Nanobody design against the sensor histidine kinase RcsC

The target was the sensor histidine kinase RcsC from Flavobacteriales, possibly just one domain of it.

Target sequence: MQSLNRIMLVDDDSDTNYFNQYILDEEGIADNIVVFQHAIKALDYLKEGNEKVDLILLDINMPVMNGWEFLQEYEQLDDQLKATIVVVMLTSSVNYEDKKRADQLKSIDKFVNKPLTPELVTEILALF

Starting nanobody, numbered sequentially along the chain: EVQLVESGGGLVQAGGSLRLSCVASGIDISNSLMAWYRQPPGNERDWVATILEDITTYADSVKGRFTVSRDNAKNTLYLQMNSLEPEDTATYYCWDYKGKIWGQGTLVTVSS

Predicted complex (target, then binder):
Amino acid sequence: MQSLNRIMLVDDDSDTNYFNQYILDEEGIADNIVVFQHAIKALDYLKEGNEKVDLILLDINMPVMNGWEFLQEYEQLDDQLKATIVVVMLTSSVNYEDKKRADQLKSIDKFVNKPLTPELVTEILALF
Amino acid sequence: EVQLVESGGGLVQAGGSLRLSCVASGIDISNSLMAWYRQPPGNERDWVATILEDITTYADSVKGRFTVSRDNAKNTLYLQMNSLEPEDTATYYCWDYKGKIWGQGTLVTVSS
């Protein structure tokens, strides 16, 4: 029926996290939303064996550890610690080097452009 | 009938400024989630800026040059565009989350 149990937002921009949270709440799709402005802290959350995350919305362009570096570490986790679906959120077209890097990763289920919209939420839910 | 009508577009020299307006009728846009998008000639529609209440966020390509604002009393959304570049040439659209509607667009042409 309705909602995912837990969604993880990973984006260094607190305003973007706020807007994404607003849309997710208004669309009624998640019981819990956990928000991280630092990719390292998001990775630590997963490693701690917390409750299963159903969906990760991951920004690529973050300082210190970017989303590609996050995904490299993420792929090394035990499968039971991984989220069910990983969606990468982009602000612009991916360049050729980033496309090549993305092709080498197995963990990405979908790429979408920012910002999150009700239409994108529908598309993401269709992956479940 | 619910409508969003954009205006304020035109031809401007690089480095110049324009202020776009989006007037809503048939729906109250006070404090709602609204956005500006743009469609460059021959390309897909790109996000420019979003406003919810008094909080705003911008695409990287326009940060520091564009400012979105809203006048609730006039039921109008604005986009102030400064330091315009030829790459900003596009038809600009406003979008309202509550109404799930788009305006008809206003053309901005930036010449070098």

All structures, and every rise or fall in binding, were computed predictions that no measurement confirmed.

The first step made the change T56S in the nanobody's CDR2, and predicted binding stayed about the same. Threonine had only grazed the target's D15 and F19, and serine did likewise, so the lost methyl group probably had little to do there. The starting design remained the template, the best design so far and the one on which the next step was built.

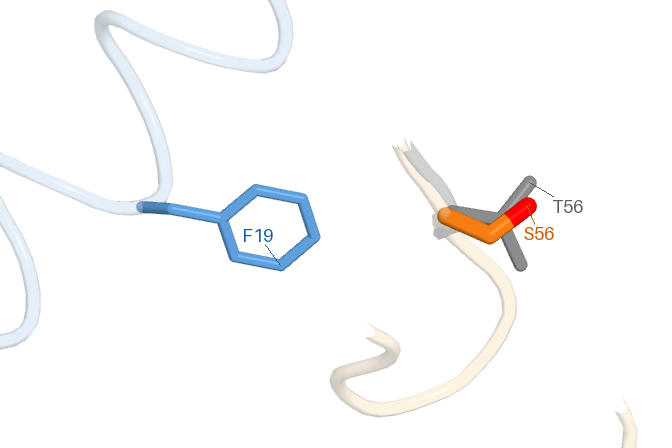
The nanobody's T56S change beside the target's F19, with the old side chain in gray, the new one in orange and the target in blue. The close-ups each come from a single predicted structure, whose polar contacts are dashed; the discussion ignores those that don't recur across predictions.

Next came Y97P in CDR3, which made the design far less likely to bind, by the model. The tyrosine had rested against the target's Y22, I23, E26 and P118 and formed a hydrogen bond with its E27. Proline has neither the reach nor the hydroxyl for that job, and it also constrains the backbone. Either could have mattered, but the variant had no reliable placement on the target to examine.

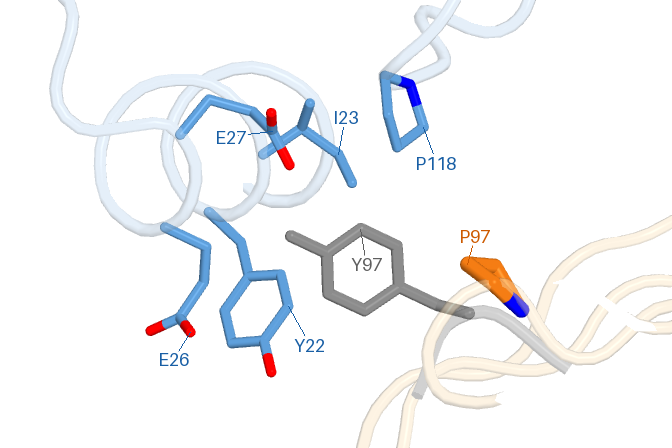
Y97P, laid onto the earlier design's pose, with the target's Y22, I23, E26, E27 and P118.

The third step paired L52F in CDR2 with K100W in CDR3, and computed binding fell sharply. In the template, L52 lay against the target's aromatic residues Y18, F19 and Y22, while K100 just brushed its P118. The model could not settle on a bound arrangement for the variant. Both changes brought in bulky rings, and this step could not tell their effects apart.

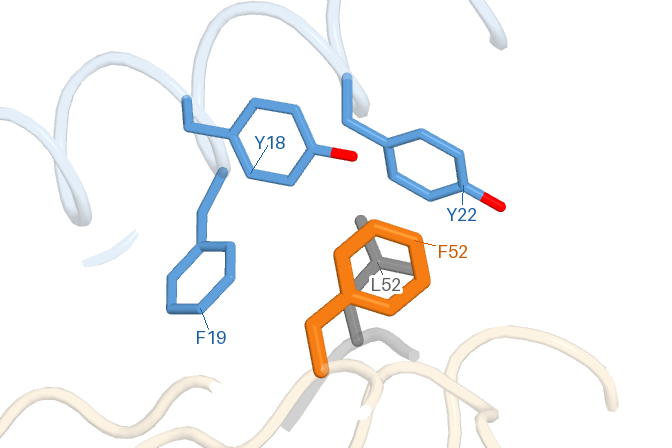
L52F with the target's Y18, F19 and Y22.

Combining L33I in CDR1 with I55S in CDR2 gave a poorer predicted binder. Isoleucine at 33 kept the leucine's contacts with the target's Y22 and I23. Serine at 55 still touched the target's D15 and F19 and formed a hydrogen bond to D15, but it lost Y18. Elsewhere, the nanobody's N31 gained a backbone hydrogen bond to the target's Y22, and its T57 reached D15. The new polar contacts may not have repaid the loss of nonpolar surface at 55, though the altered branching at 33 could also have been responsible.

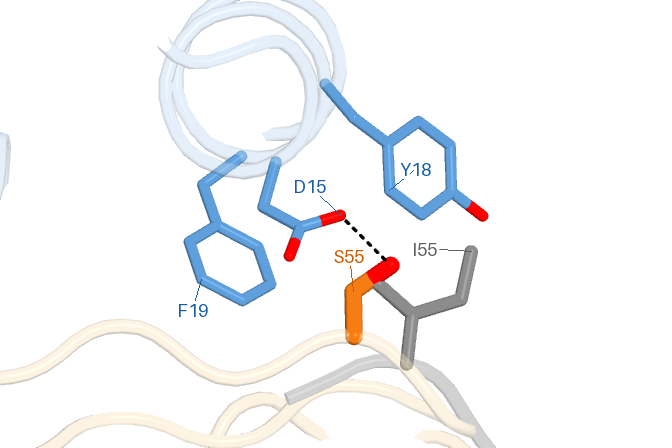
I55S with the target's D15, Y18 and F19.

With L52K alone, predicted binding was weaker. The lysine lay along the same target residues as the leucine had, Y18, F19 and Y22, and the nanobody's L33 added a contact with F19. Lysine's hydrocarbon stem can lie on aromatic rings, but it ends in a charge that prefers water. That charge was plausibly the cost, and the leucine stayed.

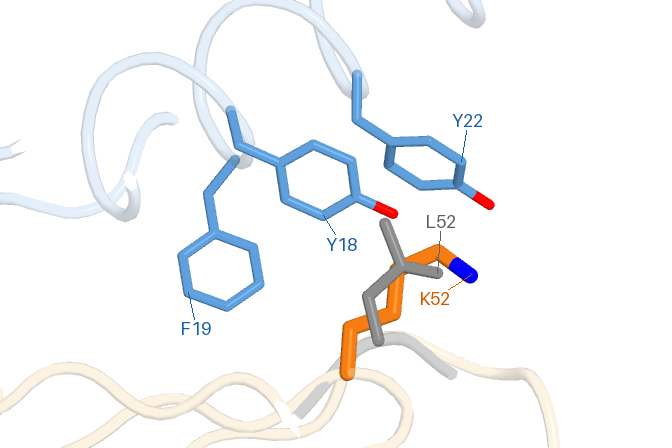
L52K among the target's Y18, F19 and Y22.

The sixth step tried L33M, and computed binding went down. Leucine had sat against the target's Y22 and I23, whereas the methionine variant could not be positioned with confidence. Methionine is similarly nonpolar but longer and more flexible, which suggested that shape mattered at this site as well as hydrophobicity.

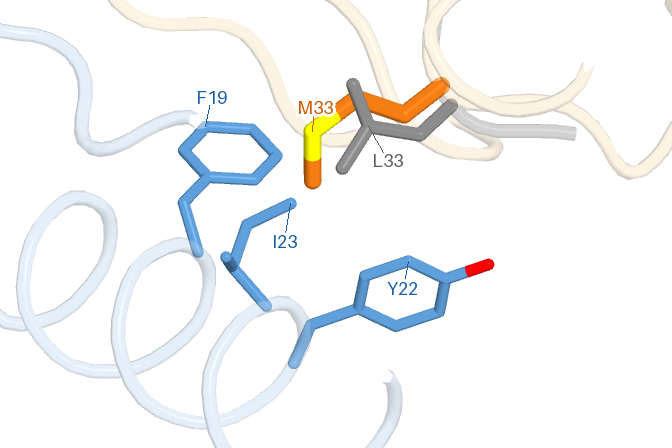
L33M with the target's F19, Y22 and I23.

L52I and I55V, made together in CDR2, left the design about as likely to bind, by the model. Isoleucine at 52 held on to the target's F19 and Y22 but gave up Y18. Valine at 55 held on to D15 and Y18 but gave up F19, and the nanobody's T57 picked up D15. Between them, the two aliphatic side chains still covered the same aromatic patch, which may be why little changed. Neither was carried forward from this step.

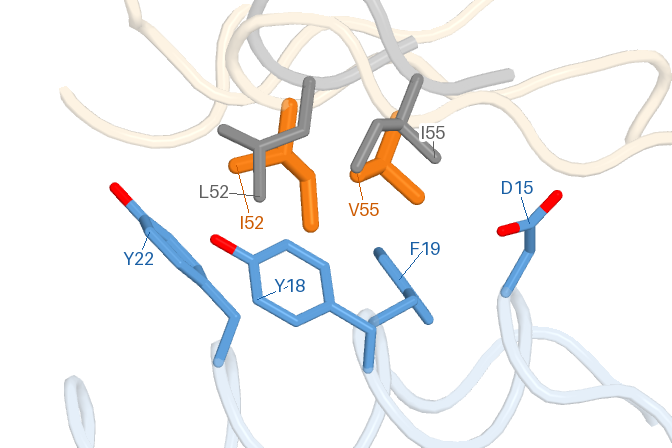
L52I and I55V with the target's D15, Y18, F19 and Y22.

The eighth step, L33A, produced a poorer predicted binder. Alanine still touched the target's Y22 but no longer reached I23. The effects spread, too: the nanobody's I55 and T57 came away from the target's F19, while its Y97 gained F19 and lost E26. The leucine therefore seemed both to fill space and to help seat the neighboring loops.

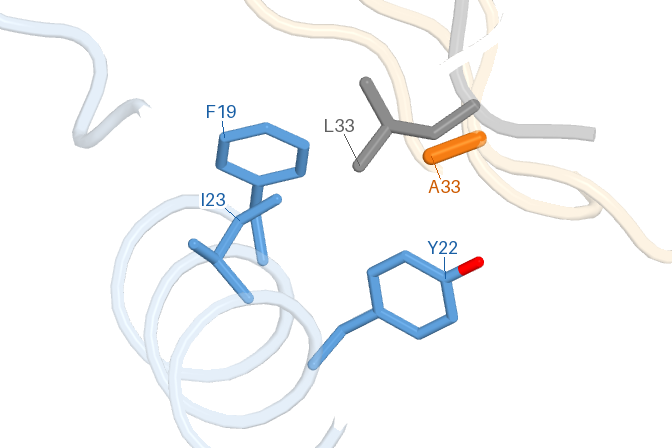
L33A with the target's F19, Y22 and I23.

When L33F was combined with T57S in CDR2, predicted binding weakened. Phenylalanine added the target's F19 to the existing contacts with Y22 and I23. Serine at 57 stayed on F19 and formed a hydrogen bond with the target's T16. In the nanobody's framework, Y37 newly met the target's P115, and W47 met its T91. These gains did not explain the decline, and neither change could be singled out. The template was still the starting design.

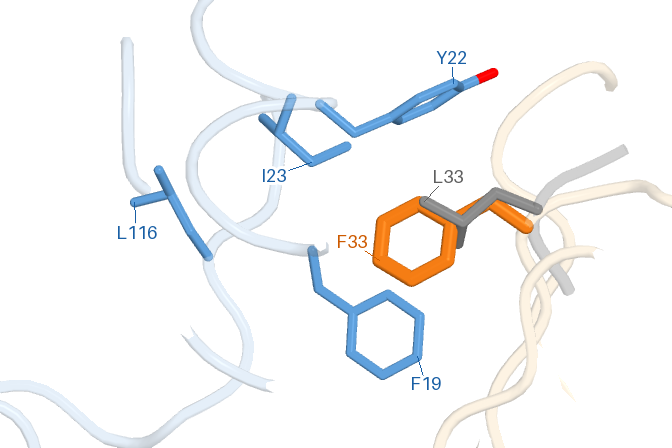
L33F with the target's F19, Y22, I23 and L116.

The tenth step made T50S and I55V, both in CDR2, and computed binding went up. Each change removed a single carbon without losing a partner: S50 still lay against the target's F19, and V55 against D15, Y18 and F19. Meanwhile the nanobody's L33 gained F19 and its T57 gained D15. One reading was that the smaller side chains let the loop sit closer to the target's helix, although the credit belonged to the pair. This design became the template.

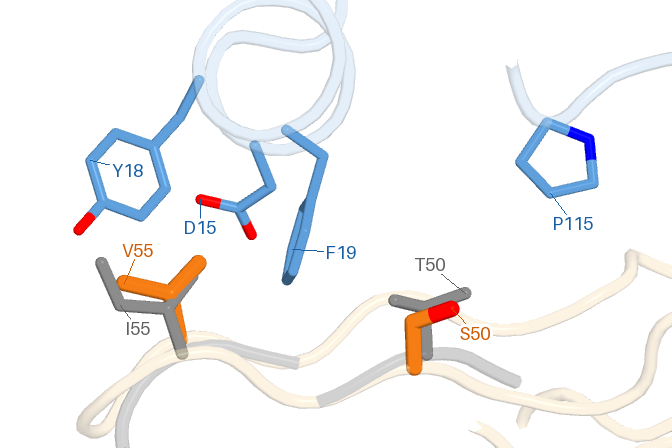
I55V and T50S with the target's D15, Y18, F19 and P115.

Then came I51F with V55E, again in CDR2, and the result was a much poorer predicted binder with no dependable pose. I51 had scarcely touched the target's F19, while V55 had been in contact with D15, Y18 and F19. Glutamate at 55 would have put a negative charge beside the target's acidic D15, and a ring at 51 might have disturbed the nanobody's own packing. Both explanations remained conjecture.

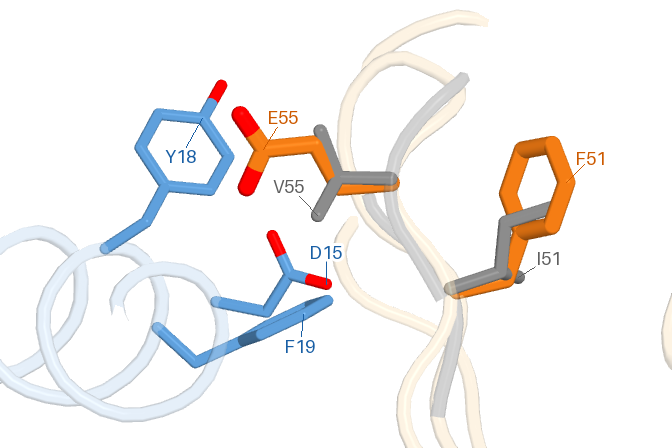
V55E and I51F, laid onto the earlier design's pose, with the target's D15, Y18 and F19.

The twelfth step joined L52F to T56S, and predicted binding was far weaker. Phenylalanine met the target's Y18, F19 and Y22 just as leucine had, and position 56 again only skimmed D15 and F19. The nanobody's K100 even gained a salt bridge to the target's E27, so the contacts did not account for the drop. Since T56S alone had been neutral on the earlier template, suspicion fell on L52F, whose rigid ring may have fitted badly among the target's own rings.

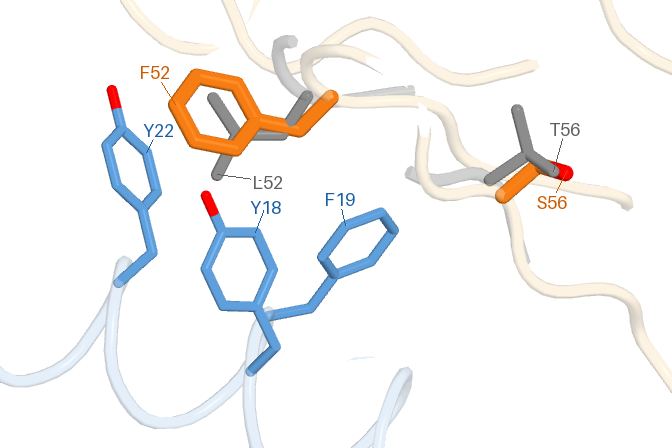
L52F and T56S with the target's Y18, F19 and Y22.

V55F, on its own, made the design less likely to bind, by the model. The ring touched the same target residues as the valine, D15, Y18 and F19, but the nanobody's T57 lost its contact with D15. The extra bulk may have held this part of CDR2 away from the helix, and valine was kept.

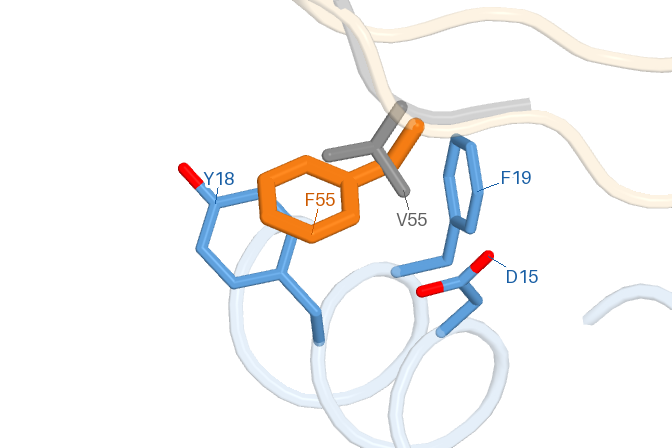
V55F with the target's D15, Y18 and F19.

In the fourteenth step, K100R in CDR3, predicted binding became stronger. The template's lysine had made only marginal contact with the target's E27, whereas arginine formed a salt bridge with it. Arginine reaches slightly farther, and its flat, charged end pairs well with a carboxylate, which probably explained the gain. As this was the only change, the improvement could be assigned to it, and R100 entered the template.

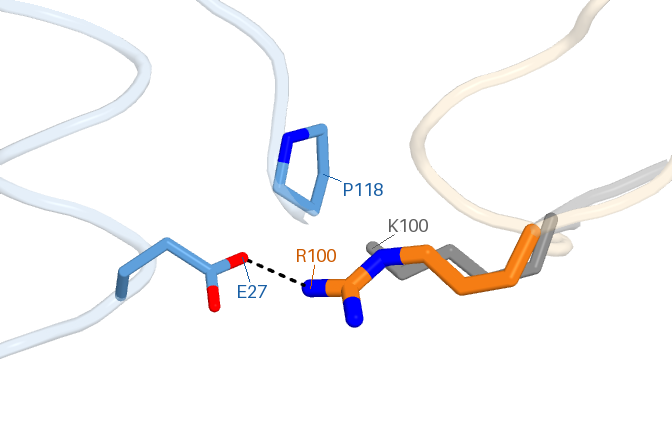
K100R with the target's E27 and P118.

E53R and T57L followed in CDR2, and together they gave a better predicted binder. Glutamate at 53 had formed a hydrogen bond with the target's Y18, which the arginine hardly touched. Leucine at 57 kept the threonine's contacts with the target's D15 and F19 and extended to T16. The added nonpolar packing could have helped, as could swapping a negative charge for a positive one near an acidic target. Their shares were unknown, and both changes went into the template.

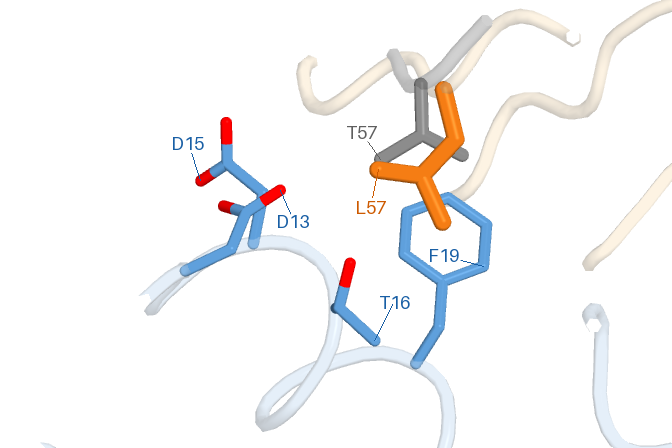
T57L with the target's D13, D15, T16 and F19.

The sixteenth step was S50I, and computed binding dropped steeply. Isoleucine kept the serine's contact with the target's F19 and added P115. The nanobody's W47 came up against the target's K114 and formed a hydrogen bond to its backbone, but L57 lost both D15 and T16. The larger side chain appeared to act as a wedge, shifting the nanobody toward the target's loop and away from the start of the helix. Serine stayed.

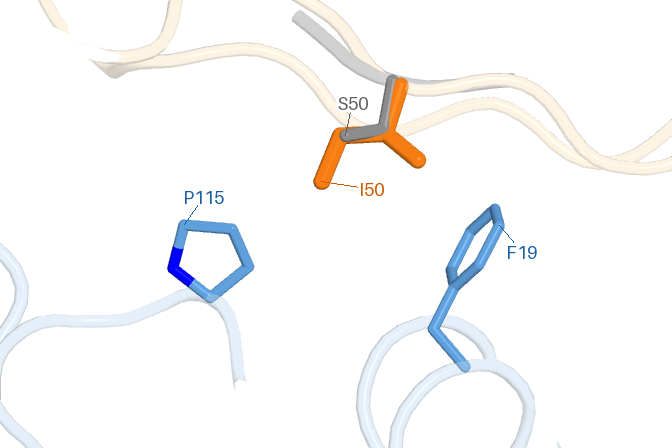
S50I with the target's F19 and P115.

With L57T and Y97L together, the design was less likely to bind, by the model. Back at threonine, position 57 touched only the target's F19, having lost D15 and T16. Leucine at 97 preserved the packing on Y22, E26 and P118 but had no hydroxyl to offer the target's E27. A new backbone hydrogen bond from the nanobody's N31 to the target's Y22 evidently did not compensate. Either loss, or both, could have caused the decline.

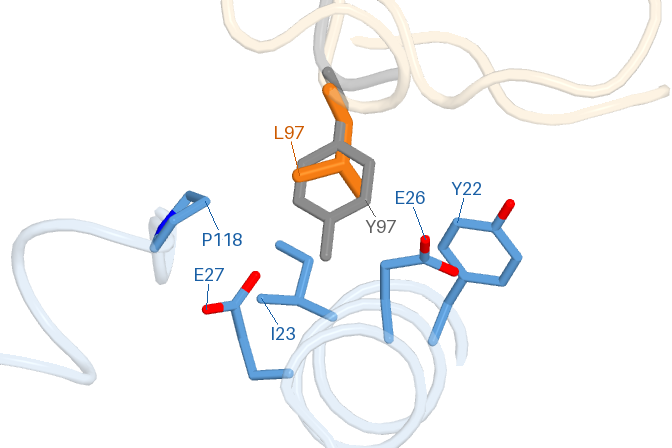
Y97L with the target's Y22, I23, E26, E27 and P118.

The eighteenth step combined S50A and L52G, and predicted binding was much weaker. S50 had rested on the target's F19, and L52 on Y18, F19 and Y22, but no trustworthy complex emerged for the variant. Glycine removed the whole side chain from that aromatic patch and probably loosened the loop. It was the likelier cause, although the loss of the serine hydroxyl was not tested separately.

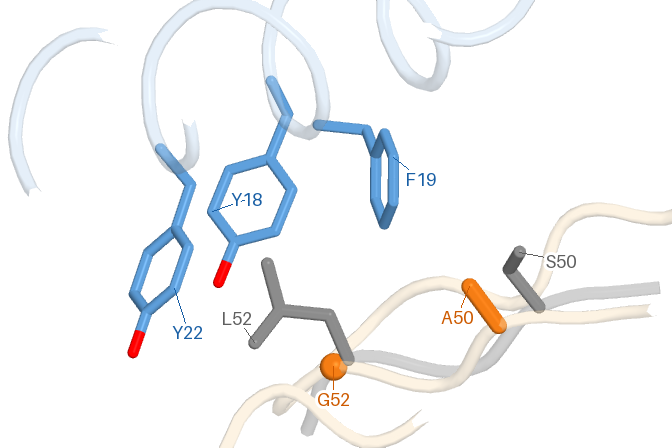
L52G and S50A with the target's Y18, F19 and Y22.

The best design overall was thus the template from the fifteenth step, carrying T50S, E53R, I55V, T57L and K100R. It was a far better predicted binder than the starting nanobody, and its interface was modelled with confidence.

Final nanobody: EVQLVESGGGLVQAGGSLRLSCVASGIDISNSLMAWYRQPPGNERDWVASILRDVTLYADSVKGRFTVSRDNAKNTLYLQMNSLEPEDTATYYCWDYKGRIWGQGTLVTVSS

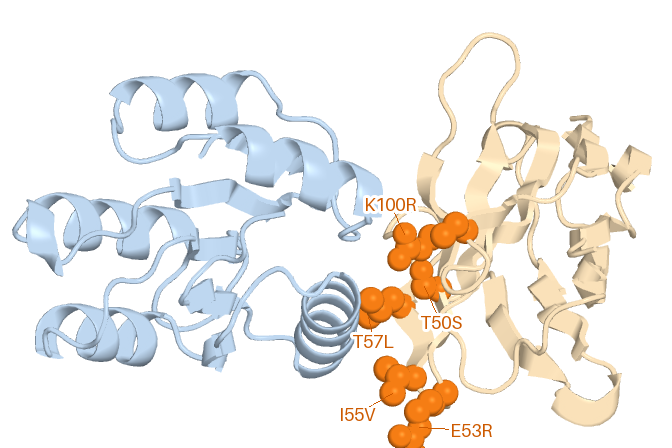
The whole final complex, with the target in pale blue, the nanobody in pale orange and the side chains that differ from the start as orange spheres.

Taken together, the predictions favored closely fitted aliphatic side chains over the target's helical patch of Y18, F19, Y22 and I23. The nanobody's L33 and L52 covered much of it. No replacement at either position improved a design, and only isoleucine at 52, alongside V55, held level. Around the target's D15, T16 and F19, the favored arrangement was a small serine at 50, a compact valine at 55 and a leucine at 57, with arginine nearby at 53, though all of these arrived in pairs.

At the acidic end of the helix, the predictions favored polar partners for the target's E27: a tyrosine at 97 that could both pack and form a hydrogen bond, and an arginine at 100 for a salt bridge. The nanobody's W47 on the target's P115, W95 on P118 and D60 bonded to T91 completed the modelled interface but were never varied. The clearest things to avoid were extra bulk at 50 or 55, a charge or probably an aromatic ring at 52, alanine or methionine at 33, and proline at 97. Added contacts often came with weaker predicted binding, so the fit of each side chain appeared to matter more than how many neighbors it touched.